The target is 50S ribosomal protein L7 from Vagococcus: MTNKDKFLNLLGLATKAGKLISGDETTLKGVRSGKPKLVIVATDASEATIKKFRDKCDYYETPILVTCTKAELSYAIGKSRAIIGVCDNGFSRKMSELMKEE

The starting nanobody, numbered sequentially rather than by an antibody scheme: EVQLVESGGGLVQPGGSLTLSCAASGFTFSLSEMAWYRQAPGKKRELVAGIFGNGVTNYADSVKGRFTISRDNAKNSVYLQMNSLRAEDTAVYYCAAYRALRRPGRDDNEYWGQGTLVTVSS

Backbone model:
């Protein structure tokens, strides 16, 4: 299995565990209050959306990962979403390790 | 250790074509977003085109239909094919790399090349 496949499987498991928030406004509110430990934004989200979340995550000191298409993320979580907040340290660390650049 | 080296700049006539190349080293190229930016004299640096590791691209409105960004992960290289060049495309063009995972407080979230000059003139 590729690291991308493992990442998407983890996203599905986090969904089942009730450890995600998703959507533009919901995730942004979460970032401002420190709720997600990792934010994921689809590569095919608008450039304005990607910039907004990168800037806000920098400000609120939340790691952000821009990866996968909206279709791939949506399939993994069972909702049409380009933006996801991972609200669990364990899932966040494992997802980050799978996508870590070295 | 991270290096982005642009090449392919030069003088070209209006309506002409030019291909810019950026050779990258010192990081995991295939996971990164690669981009071309440009800065004309007296203007702010602006995004020209970007391409994610999965091949998803984006373009500034001013270059859509004329410029094509591509990447070759085996060669750790990104390219900008510039067609139908205009005087307003005259600028220093910069290669940039962004890590897919951006961590707060890190100084390795993005890298920039030194730039290559493109002059479009009669």

All structures and binding outcomes here are computer predictions, not measurements.

Were the binder to take on R99S/A100R, the first pair of swaps, the predicted result would be a large loss of binding. In the starting design, our baseline, Arg99 forms a salt bridge with target Glu101, while the Ala100 backbone hydrogen-bonds to target Val66 and Glu101. The variant finds no reliable pose, and either the lost salt bridge or the added bulk could be responsible.

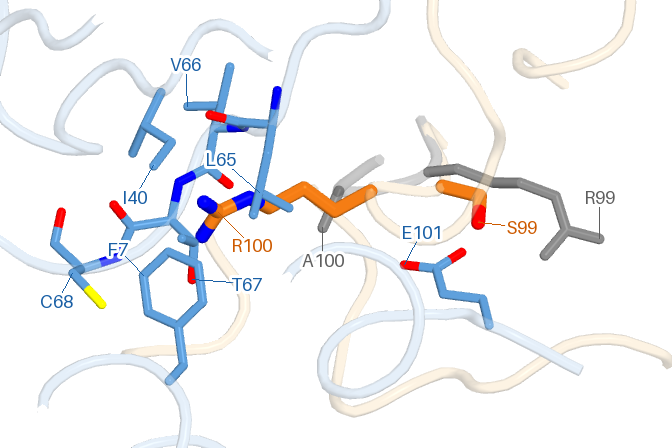
R99S/A100R overlaid on the baseline pose near target Val66 and Glu101, with old side chains gray, new ones orange and target residues blue. The close-ups each come from a single predicted structure, whose polar contacts are dashed; only those that persist from model to model count as bonds in the text.

Given L31K/A100R, predicted binding drops sharply. Binder Leu31 normally rests against target Glu101, but the variant docks differently: Lys31 and Arg100 hydrogen-bond to target Tyr59, and Arg100 leans on the neighboring Tyr60.

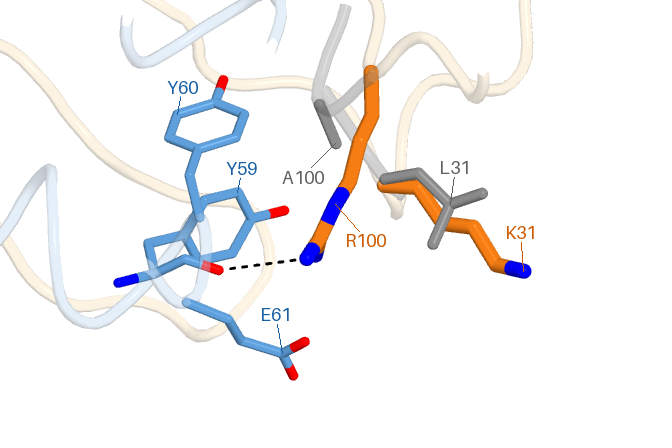
L31K/A100R near target Tyr59 and Tyr60, with the old binder overlaid on the new pose.

Introducing T28K/R99V greatly decreases predicted affinity. Binder Thr28 and Arg99 both hold the target's acidic tail, Glu101 and Glu102. Valine cannot form the salt bridge, and with no trustworthy pose, there is no sign that the new lysine compensates.

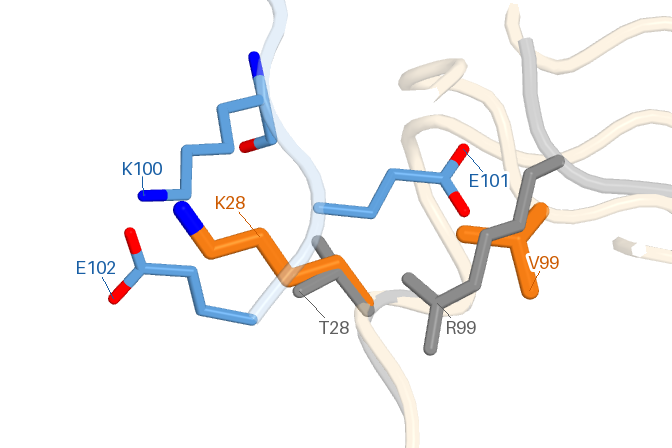
T28K/R99V on the baseline pose beside target Lys100, Glu101 and Glu102.

The modelled effect of V56N/R102I is reduced engagement relative to the baseline. Binder Asn56 gains a hydrogen bond to target Thr43 but gives up valine's contact with Asp44. Binder Ile102 keeps the backbone bond to target Ile64 but loses arginine's salt bridge to Asp58. This round cannot separate the two effects.

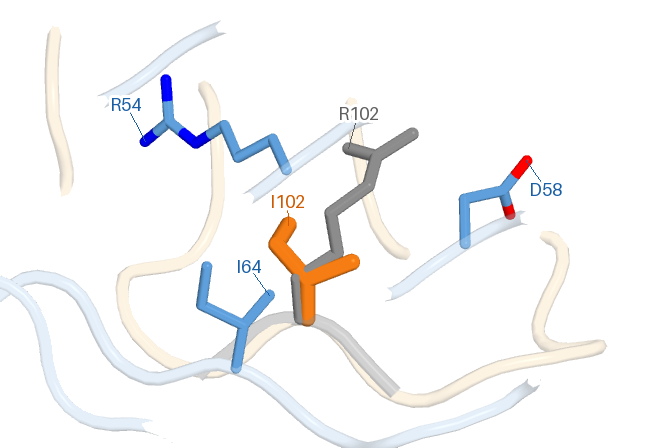
R102I with target Arg54, Asp58 and Ile64.

With T28V/R99H, the expected result is a loss of binding. Binder Val28 only grazes target Glu101 and lacks threonine's hydrogen bond to Glu102, while His99 makes no lasting contact. Binder Ala100 also loses its bond to Glu101, suggesting that the whole grip on the tail loosens.

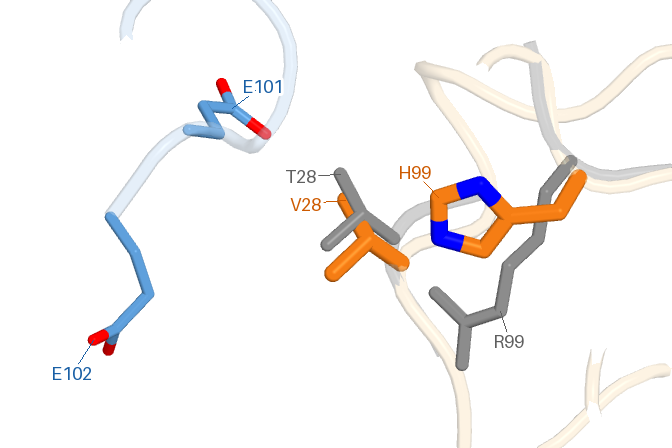
T28V/R99H with target Glu101 and Glu102.

Computed binding, given L31K/R99P, falls steeply. Both original residues touch target Glu101; in the variant's altered pose, the Lys31 backbone bonds to target Tyr59 and Pro99 has no steady partner. Proline removes the charge and may also distort the CDR3 loop.

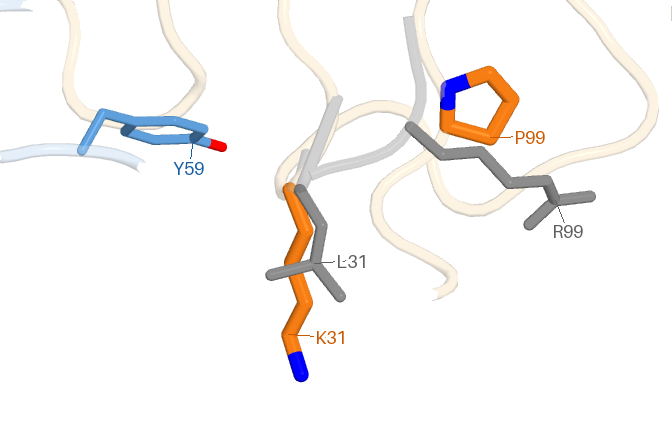
L31K/R99P near target Tyr59, with the old binder overlaid on the new pose.

Introducing N58P/A100S cuts predicted affinity heavily. Binder Asn58 only brushes target Glu47, and Ala100 bonds through backbone atoms that serine also has, so the contacts do not explain why no convincing pose emerges. Proline might disturb the shape of CDR2.

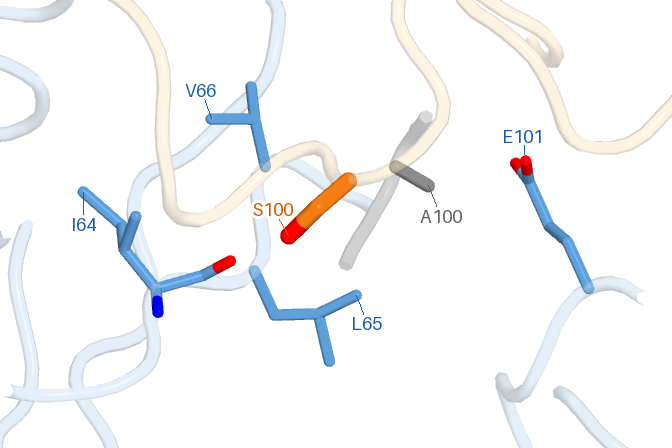
A100S on the baseline pose near target Leu65, Val66 and Glu101.

The predicted effect of L31K alone is much weaker engagement than the baseline. Leucine's packing against target Glu101 gives way to no dependable pose, even though lysine looks like a natural partner for glutamate. This swap alone could therefore account for both earlier losses that included it.

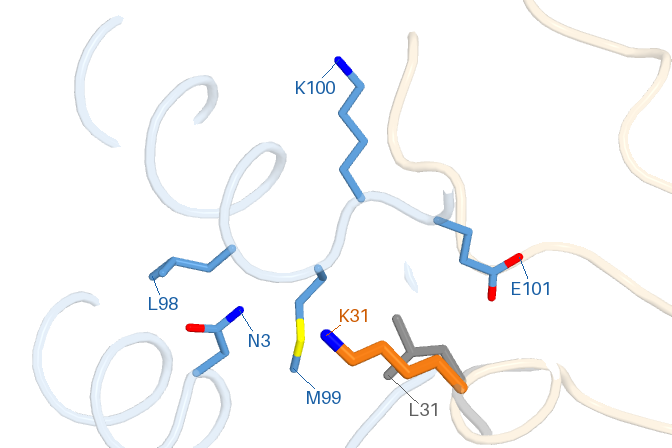
L31K on the baseline pose near target Met99, Lys100 and Glu101.

Were the binder to adopt A100R/R102Y, the predicted result would be improved binding. Binder Arg100 keeps the backbone bond to target Val66, now lies against Leu65 and Met99, and hydrogen-bonds to the Met99 backbone. Binder Tyr102 retains the backbone bond to target Ile64 and trades the Asp58 salt bridge for packing against Arg54. The added packing plausibly helps, though neither swap can be credited alone. Both carry forward as the new baseline.

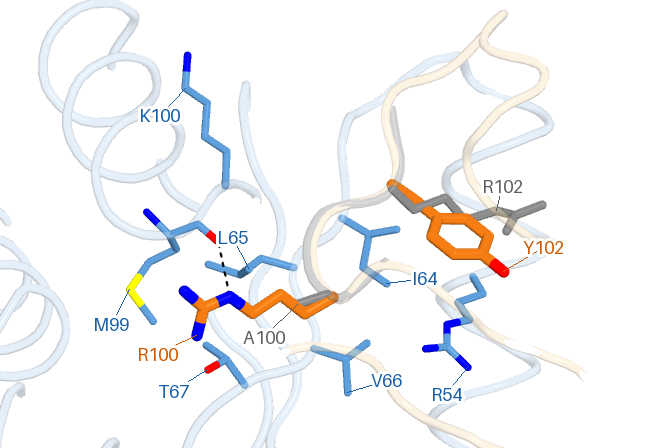
A100R/R102Y with target Arg54, Ile64, Leu65, Val66 and Met99.

Given R100L, modelled binding drops far below this baseline. Leucine still covers target Leu65 and Met99 and picks up Glu101, but the hydrogen bonds to Val66 and Met99 disappear. Elsewhere, binder Tyr102 gains target Asp58 while binder Leu47 leaves target Glu47. Hydrophobic contact apparently cannot replace the backbone pairing.

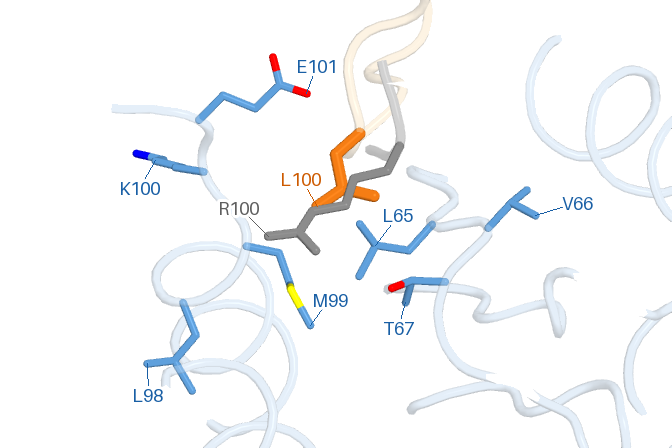
R100L with target Leu65, Val66, Met99 and Glu101.

Introducing L101S/Y102D greatly lowers expected affinity. Binder Leu101 normally nestles against target Leu65, Ser96 and Lys100, and Tyr102 against target Arg54 and Ile64. Two small polar residues probably remove too much of that packing, and the variant cannot be placed reliably.

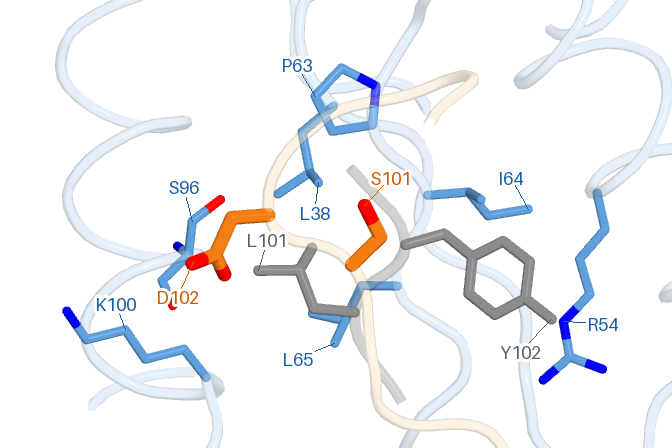
L101S/Y102D on the baseline pose near target Arg54, Ile64, Leu65 and Ser96.

The computed effect of T28V/R99L is strongly reduced engagement. No credible pose remains. Binder Thr28 hardly meets the tail in this baseline, so losing Arg99's salt bridge to target Glu101 is the likelier cause, though it is not isolated.

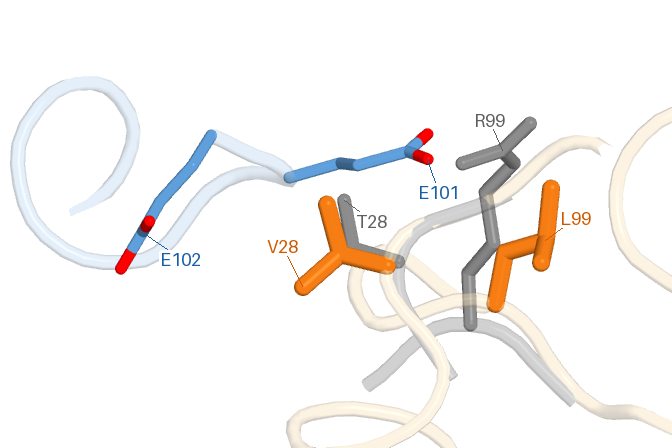
T28V/R99L on the baseline pose beside target Glu101 and Glu102.

With L31N, the predicted result is essentially no change in binding. Asparagine sits against target Glu101 as leucine does, so this position need not be hydrophobic, and lysine's trouble may be its charge or length. The baseline keeps Leu31.

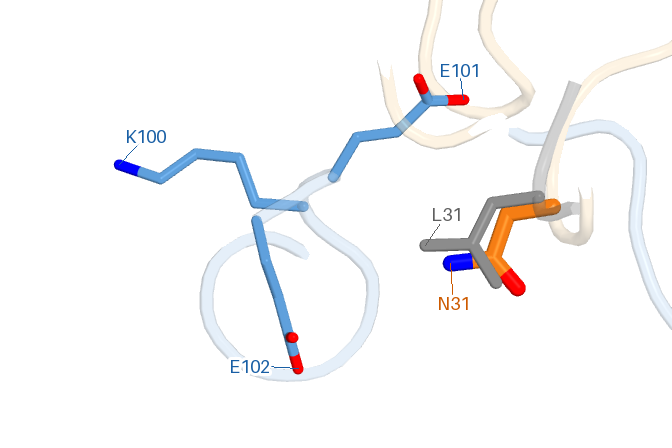
L31N with target Lys100, Glu101 and Glu102.

Predicted binding, given N54T, drops sharply. Binder Asn54 both touches and hydrogen-bonds to target Thr43, whereas threonine makes no stable contact, and nearby binder Val56 loses Thr43 too. The shorter, branched side chain probably cannot reach.

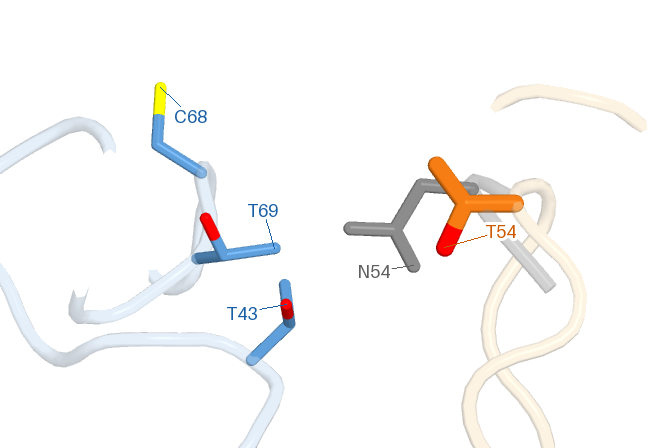
N54T with target Thr43, Cys68 and Thr69.

Introducing E33D/Y102V severely decreases modelled affinity. Both original residues engage target Arg54, Glu33 through a salt bridge and Tyr102 through packing. Shortening them together may release that arginine, although there is no reliable pose to confirm it.

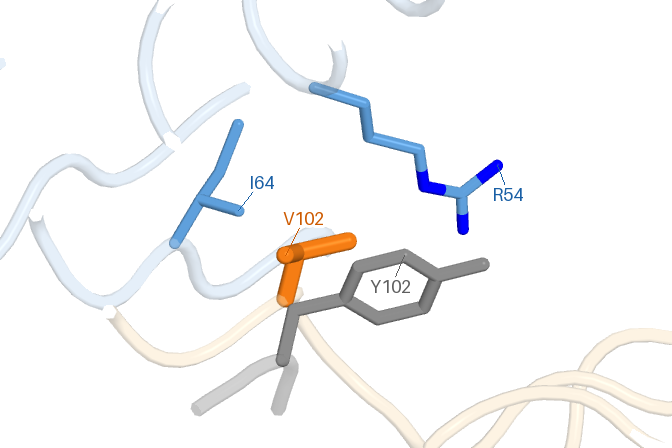
Y102V on the baseline pose near target Arg54 and Ile64.

The predicted effect of R100Q/Y102I is engagement comparable to the baseline. Binder Gln100 preserves the hydrogen bonds to target Val66 and Met99 and adds others to Thr67 and Glu101. Binder Ile102 holds target Ile64 but loses Arg54. Gains and losses may cancel, and neither swap is kept.

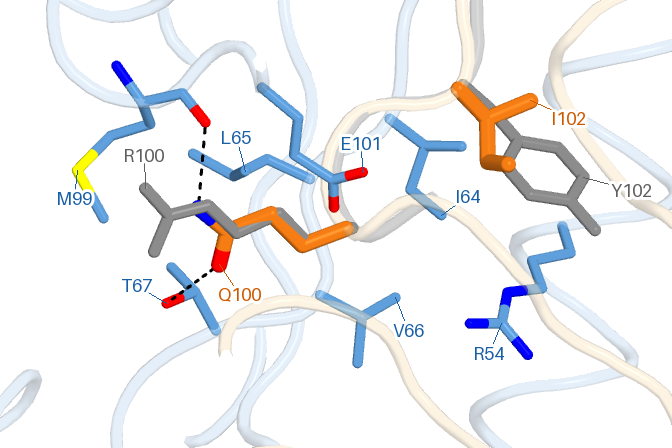
R100Q/Y102I with target Arg54, Ile64, Val66, Thr67 and Met99.

Were the binder to take on Y98R, the expected result would be an improvement in binding. Binder Tyr98 rests against target Arg54, and its replacement puts a positive charge near that same arginine. Like charges ordinarily repel, so the contacts do not explain the gain. The swap joins the baseline.

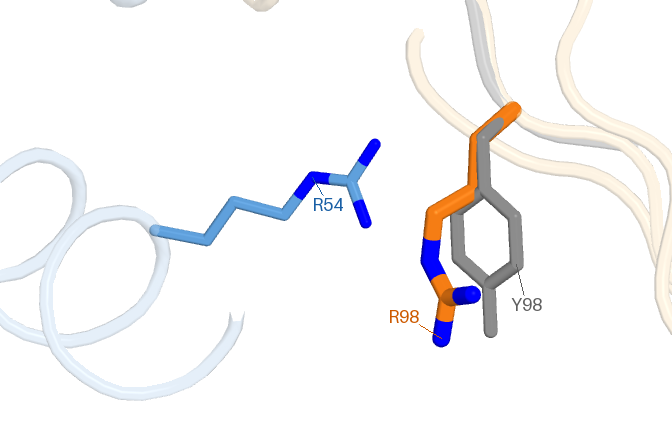
Y98R with target Arg54.

The best design overall carries Y98R/A100R/R102Y, has a confidently modelled interface, and is predicted to bind far better than the start: EVQLVESGGGLVQPGGSLTLSCAASGFTFSLSEMAWYRQAPGKKRELVAGIFGNGVTNYADSVKGRFTISRDNAKNSVYLQMNSLRAEDTAVYYCAARRRLYRPGRDDNEYWGQGTLVTVSS

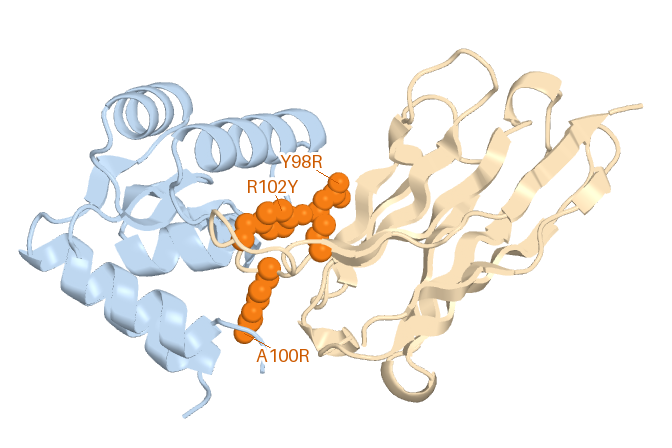
The final complex, with the target pale blue, the binder pale orange and the Y98R/A100R/R102Y side chains as orange spheres.

For this target, the predictions favor a CDR3 whose backbone pairs with target Val66 and Ile64 through binder positions 100 and 102. Position 100 suits a long side chain that both packs and hydrogen-bonds: arginine alongside Tyr102, or about equally glutamine alongside Ile102. Arginine is preferred to tyrosine at 98, for unclear reasons, and Asn54 is worth keeping for its bond to target Thr43.

The favored designs also retain binder Arg99 for target Glu101, binder Glu33 for target Arg54, and hydrophobic binder Leu101 against target Leu65, although these were only changed in paired swaps. The predictions argue against lysine at 31, threonine at 54 and leucine at 100, and against combinations that remove Arg99, put proline at 58 or 99, or shrink 101 and 102 to small polar residues.